# An antibody Fv against a Streptomyces PASTA domain

Let me begin with a tyrosine. It sat on a strand of our target, a PASTA domain-containing protein from an unclassified Streptomyces, and both chains of the starting antibody Fv gathered around its ring.

Here is the target: SATAVEGHRDGDKTKTIETTACTEPEESYDDSTKIRVPDFQFKYLSSVKSCLQAAGWKVKIKYEDENTYGQGTVMEQFPAADTDVDPKDMPQIQLGVSTGNPS

And the starting design: VH: EVQLVESGGGLIQPGGSLRLSCSASEFTLSKYGMTWVRQAPGKGLEWVSIIYYDGDTYYADSVKGRFSISRDDSRNTLYLQMNSLRAEDTAVYYCARDSNGPGISDPNPGLEIWGQGTMVTVSS VL: QSALTQPPSASGSPGQSVTISCTGTRSDIGGNMLVSWYQQHPGKAPKLIISEDSKRPSGVPARFSGSKSGNRASLTVSGLQTEDEADYYCSSYDVKRDTLVFGTGTKVTVL

Every structure and binding outcome here was predicted from models of the complex, and none was measured. Numbering runs sequentially along each chain, without an antibody scheme. Binder residues carry VH or VL, and unlabelled residues are the target's.

That tyrosine was Tyr63. Just before it, CDR-H3 paired backbone to backbone with Val59 and Ile61, while CDR-H2 faced Lys58 and Lys60. A script chose the replacements, and each mutant was compared with the best design so far, the incumbent.

## VH D54N/D106Y

VH Asp54 formed a salt bridge with Lys60 and a hydrogen bond with Gln92. VH Asp106 bridged to Lys49, lay against Ile61 and bonded to Tyr63. With D54N/D106Y, predicted binding weakened sharply. No reliable pose emerged, perhaps because both lysines lost an acidic partner.

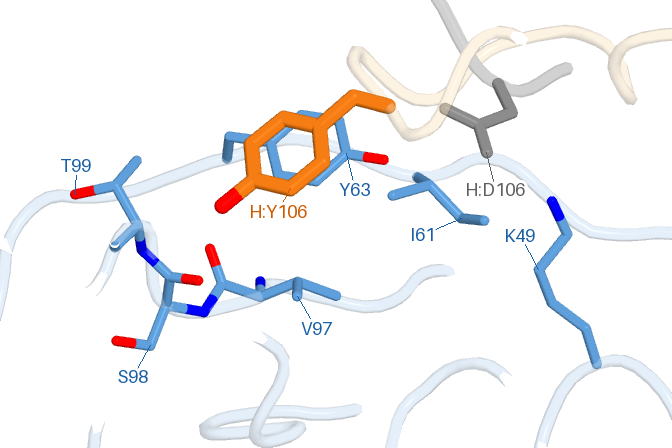
VH D106Y laid onto the earlier pose near Lys49, Ile61 and Tyr63, with the old side chain gray, the new orange and the target blue. Each close-up shows one of several predicted models, with close polar atoms joined by dashes; only those that persist from model to model count as bonds in the text.

## VH D106V and VL R26L

Here the Lys49 partner changed along with VL Arg26, which touched Val5 and hydrogen-bonded to Asn101 and Pro102. Set against the incumbent, this mutant's predicted binding was far inferior. The model could not place it confidently; presumably greasy side chains were poor substitutes for charged ones.

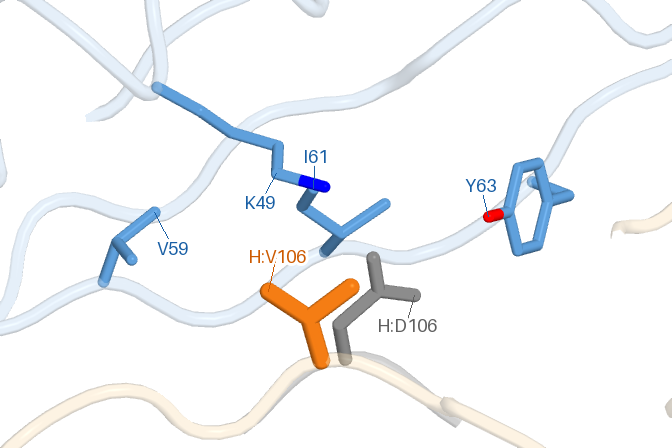
VH D106V beside Lys49, Ile61 and Tyr63.

## VH D54L/P107W

VH Asp54 held Lys60 and Gln92, and VH Pro107 rested on Tyr63. Modelled binding under D54L/P107W was severely impaired. The Fv docked differently, with the leucine at Tyr63 and Gln71 and the tryptophan among Lys49, Leu52, Gln53 and Val59. The original arrangement may have had no room for so large a ring.

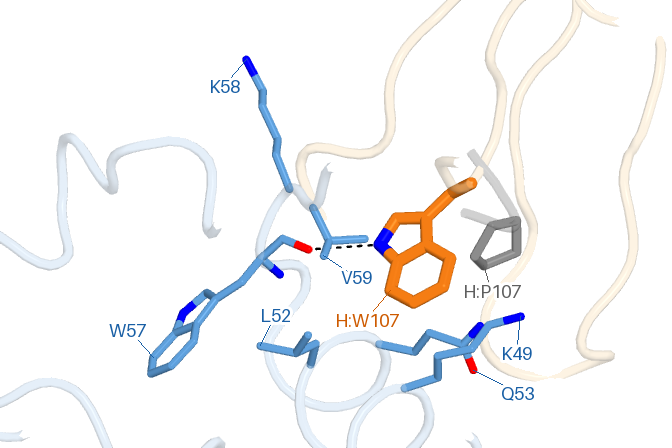
VH P107W near Lys49, Leu52, Gln53 and Val59, with the old binder laid onto the new pose.

## VH D56K/S105Q

VH Asp56 also bridged to Lys60. VH Ser105 paired with the Val59 and Ile61 backbone, and touched and hydrogen-bonded to Lys60. Following D56K/S105Q, predicted binding was essentially unaltered, and the incumbent stayed.

The glutamine kept the pairing and packing, but the new lysine found no steady partner, and VH Asp54 lost its bonds too. I infer that the Lys60 salt bridges were dispensable in this setting.

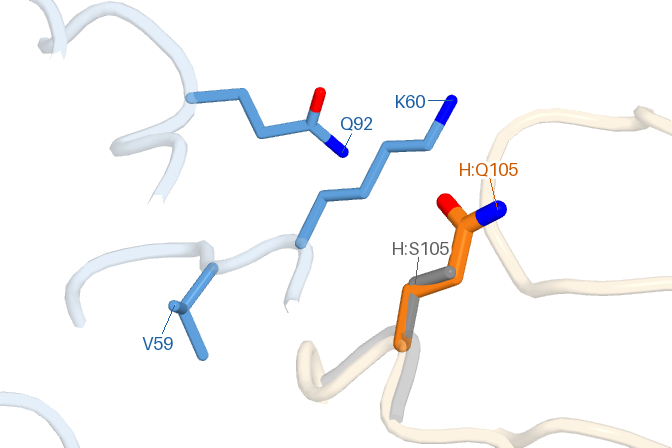
VH S105Q with Val59, Lys60 and Gln92.

## VH N100R and VL R26S

VH Asn100 only grazed Lys49, while VL Arg26 engaged Val5, Asn101 and Pro102. Introducing this pair gave a decline in predicted binding. The new arginine merely brushed Gln53, and the serine kept only Val5, so the lost hydrogen bonds may have been the cost.

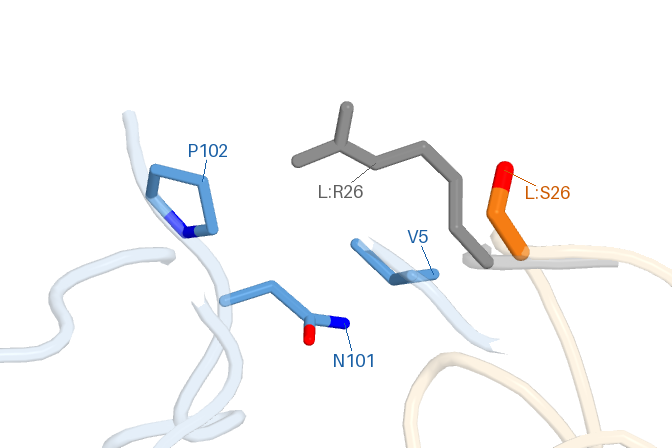
VL R26S with Val5, Asn101 and Pro102.

## VH D54Y and VL N32S

VH Asp54 bonded to Lys60 and Gln92, and VL Asn32 to Gln71. The way I saw it, this mutant was a heavy loss for predicted binding. The serine kept Gln71 and added a bond to the Thr99 backbone, but the tyrosine only leaned on Gln92. VH Ser105 also lost its Lys60 bond, so I suspect the disturbance around that lysine.

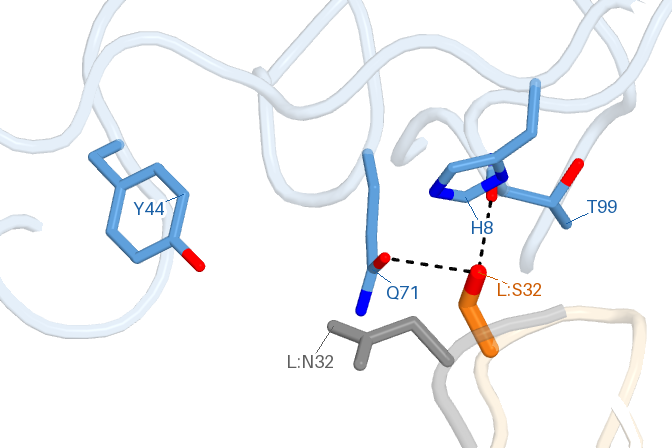
VL N32S among His8, Gln71 and Thr99.

## VH S105I and VL G31L

VH Ser105 lay along the target strand, and VL Gly31 skimmed Gln71, Thr99 and Asn101. With these replacements, computed binding weakened greatly. The isoleucine kept the pairing without the Lys60 hydrogen bond, but so had the tolerated glutamine. The leucine met Asn101 while VL Arg26 let go of Pro102, suggesting crowding in CDR-L1.

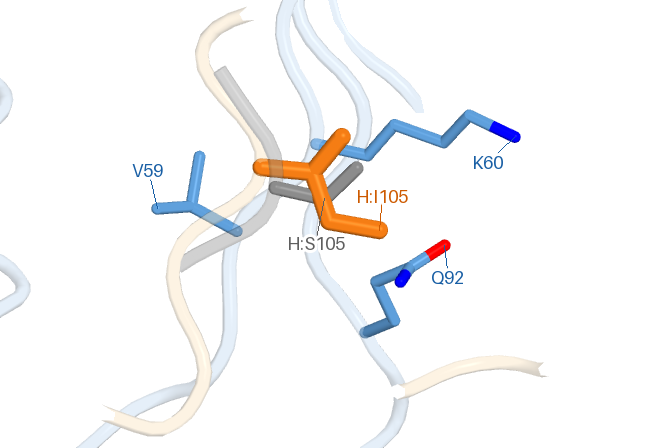
VH S105I with Val59, Lys60 and Gln92.

## VH D56S/N108D

VH Asp56 bridged to Lys60, and VH Asn108 lay against Tyr63. Compared with the incumbent, the mutant's predicted binding was inferior. The serine hardly reached Lys60, and VH Ser105 lost its bond there, while the aspartate stayed on Tyr63. Since that bridge had been spared before, a charge beside the ring may have contributed.

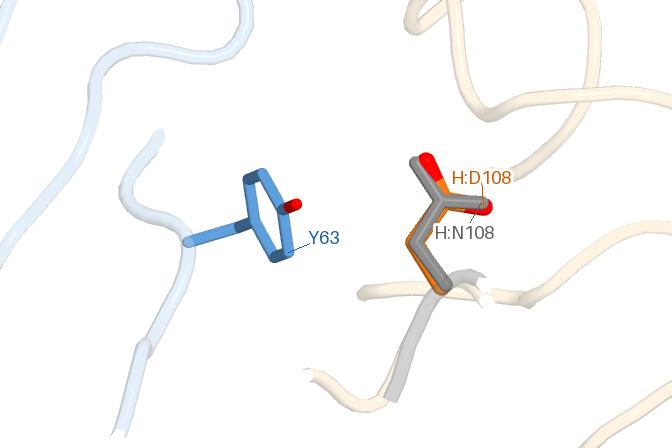
VH N108D beside Tyr63.

## VH K31D/G101D

Neither VH Lys31 in CDR-H1 nor VH Gly101 in CDR-H3 had a steady target contact. Predicted binding under K31D/G101D was improved, and both replacements entered the new incumbent.

VH Asp101 hydrogen-bonded to Gln53 on the target helix, while VH Asp31 remained unengaged. New bonds also joined VH Asn108 to Tyr63 and VL Asn32 to His8. Added negative charge may have suited this lysine-rich face, though neither replacement was tested alone.

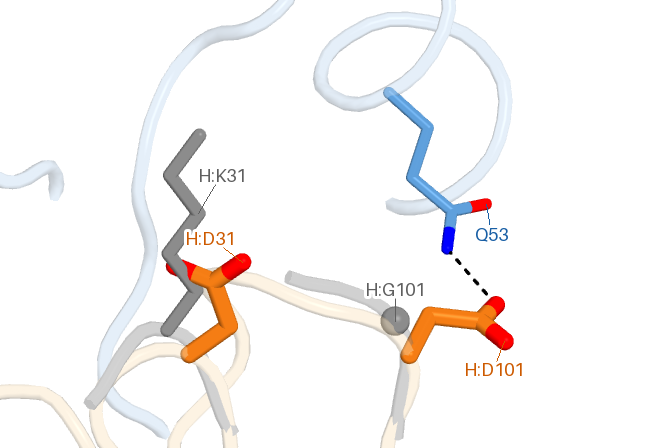
VH G101D and K31D, shown with Gln53.

## VH Y53K/P107A

VH Tyr53 lay against Lys58 and bonded to Gln92 and the Val59 backbone; VH Pro107 sat on Tyr63. Following Y53K/P107A, predicted binding was drastically reduced. There was no trustworthy pose. A lysine facing Lys58 could have been repelled, and alanine could have loosened the loop.

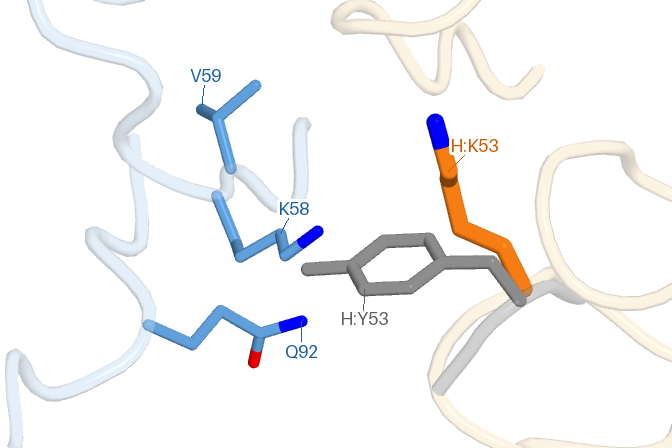
VH Y53K laid onto the earlier pose near Lys58, Val59 and Gln92.

## VH S105D/D106N

VH Ser105 followed the strand, and VH Asp106 linked Lys49, Ile61 and Tyr63. Introducing S105D/D106N brought a steep decline in expected binding. The backbone pairing survived, but the asparagine kept only its Tyr63 bond, and VH Asn108 came off the ring. An acid one position earlier apparently could not replace the Lys49 salt bridge.

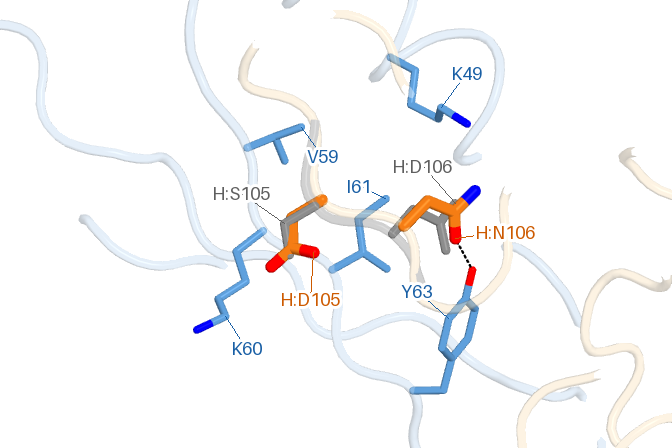
VH S105D/D106N with Lys49, Lys60, Ile61 and Tyr63.

## VH Y53F/P107S

VH Tyr53 engaged Lys58, Val59 and Gln92, and VH Pro107 touched Tyr63. To my eye, this was a major loss for predicted binding. Phenylalanine stayed on Lys58 but, lacking a hydroxyl, made no hydrogen bonds. Serine still touched Tyr63, yet VH Asn108 no longer packed there, perhaps because the loop needed proline's stiffness.

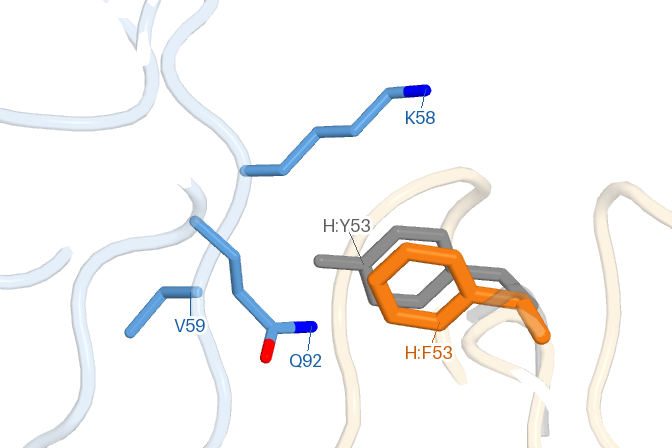
VH Y53F with Lys58, Val59 and Gln92.

## VH D56Q/N108L

VH Asp56 bridged to Lys60, and VH Asn108 now both touched and bonded to Tyr63. With D56Q/N108L, modelled binding weakened greatly. Glutamine hydrogen-bonded to Lys60, but leucine could only pack on Tyr63, and VH Ile104 left Gln53. A small, neutral amide may have seated CDR-H3 better.

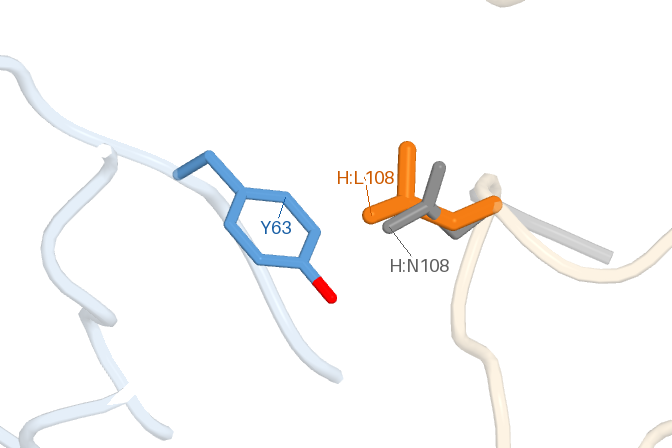
VH N108L beside Tyr63.

## VH S99T/P109L

VH Ser99 and VH Pro109, on either flank of CDR-H3, made no lasting target contact. Set against the incumbent, this mutant's predicted binding was superior, so both replacements were carried forward.

Neither new residue engaged the target, and VH Asn108 even lost its Tyr63 hydrogen bond. The contacts did not explain the gain; better support for the loop is my guess.

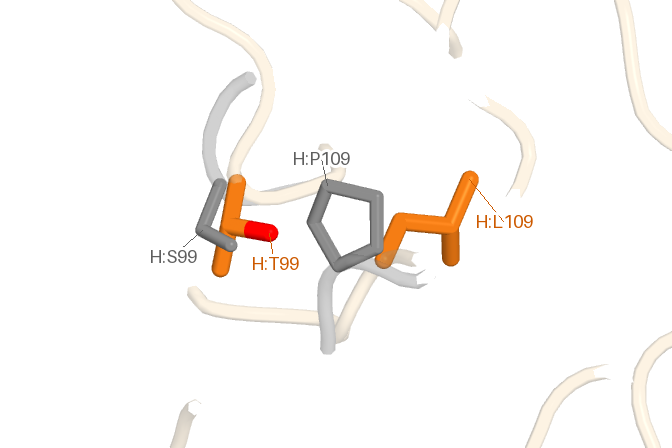
VH S99T/P109L, with no target residue near enough to draw.

## VH Y53F and VL G30S

VH Tyr53 touched Lys58 and bonded to Gln92, while the VL Gly30 backbone bonded to Asn101. Predicted binding under this pair was impaired. Phenylalanine packed against Lys58 and Val59 without the Gln92 bond. Serine kept Asn101, but VL Arg26 lost Val5 and Pro102, so either chain could have been responsible.

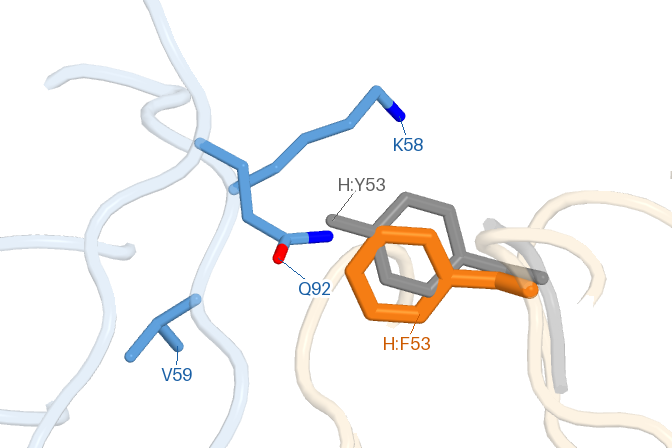
VH Y53F beside Lys58, Val59 and Gln92.

## VH D54W and VL N32S

VH Asp54 held Lys60 and Gln92; VL Asn32 now engaged His8, Gln71 and Thr99. Following these replacements, computed binding was much reduced. Tryptophan lay on Lys60 and Gln92 without polar bonds, and serine scarcely reached its neighbours. Both positions probably lost useful polar contacts.

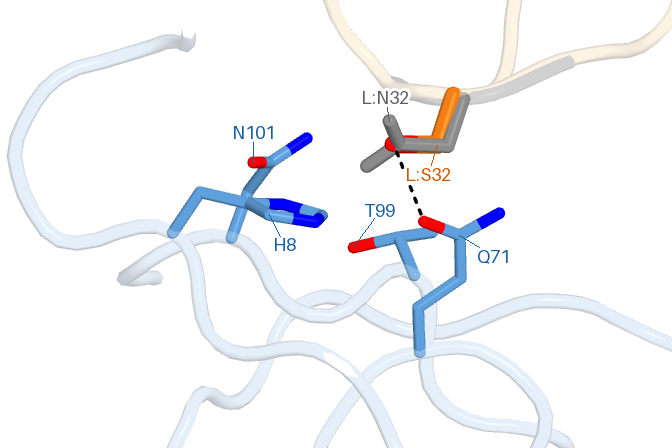
VL N32S among His8, Gln71, Thr99 and Asn101.

## VH N108W and VL G30Q

VH Asn108 rested on Tyr63, and VL Gly30 bonded to Asn101. Introducing this pair gave a large decline in predicted binding. Tryptophan reached Tyr63 and Thr99, but the pose shifted, the Asn101 bond vanished and VH Ile104 left Gln53. The extra bulk likely displaced the Fv.

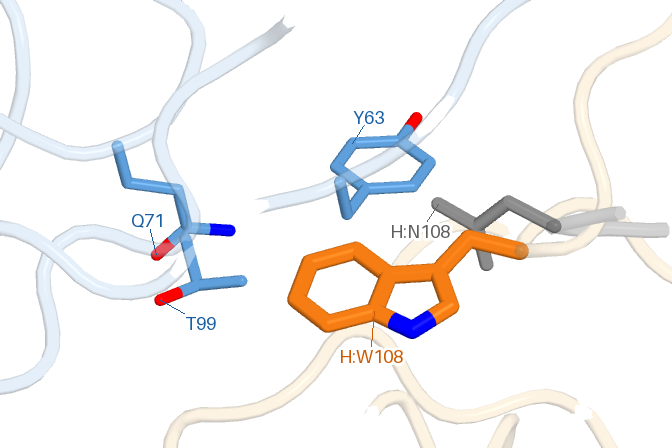
VH N108W with Tyr63, Gln71 and Thr99.

## VH S105L/P107Y

VH Ser105 paired with the strand and bonded to Lys60, and VH Pro107 lay on Tyr63. As I saw it, S105L/P107Y was a severe loss for predicted binding. Leucine kept the pairing but not the Lys60 bond, and tyrosine found no stable contact. Giving up proline's fit against Tyr63 was a plausible cause.

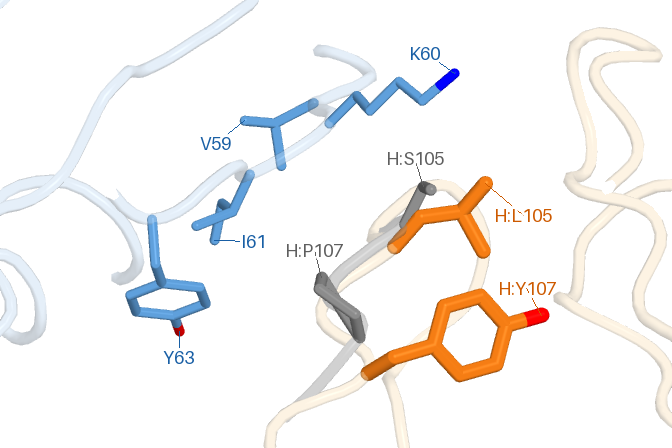
VH S105L/P107Y with Val59, Lys60, Ile61 and Tyr63.

## What this target wants

The best design overall carried VH K31D/S99T/G101D/P109L. It was predicted to bind far better than the start, with a confidently modelled interface.

Its sequence was: VH: EVQLVESGGGLIQPGGSLRLSCSASEFTLSDYGMTWVRQAPGKGLEWVSIIYYDGDTYYADSVKGRFSISRDDSRNTLYLQMNSLRAEDTAVYYCARDTNDPGISDPNLGLEIWGQGTMVTVSS VL: QSALTQPPSASGSPGQSVTISCTGTRSDIGGNMLVSWYQQHPGKAPKLIISEDSKRPSGVPARFSGSKSGNRASLTVSGLQTEDEADYYCSSYDVKRDTLVFGTGTKVTVL

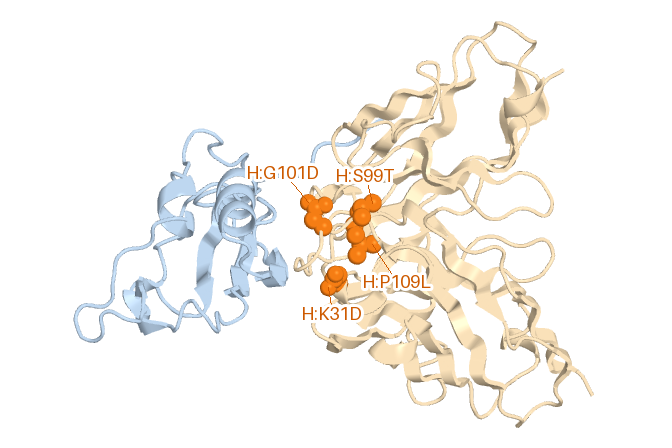
The final complex, with the target pale blue, the binder pale orange and the changed side chains as orange spheres.

Remember that replacements came in pairs, so single positions are read by inference. The predictions favored a CDR-H3 whose VH Gly103 and Ser105 paired with the Val59 and Ile61 backbone, with hydrophobic VH Ile104 against Gln53 and Val59. They favored an acid at VH 106 for Lys49, and compact VH Pro107 and Asn108 on Tyr63, joined by VL Met33 and Val95.

In CDR-H2, they favored tyrosine at VH 53 and aspartate at VH 54, serving Lys58, Lys60 and Gln92. VH 56 and 105 showed some latitude, accepting lysine and glutamine together. In CDR-L1, they favored polar VL Arg26 and Asn32, with glycines at VL 30 and 31.

The models argued against neutralizing VH Asp54 or Asp106, and against bulky or greasy replacements in the contacting loops. The predicted gains came from positions that had made no steady contact, through added acids, one reaching Gln53, and changes on the flanks of CDR-H3.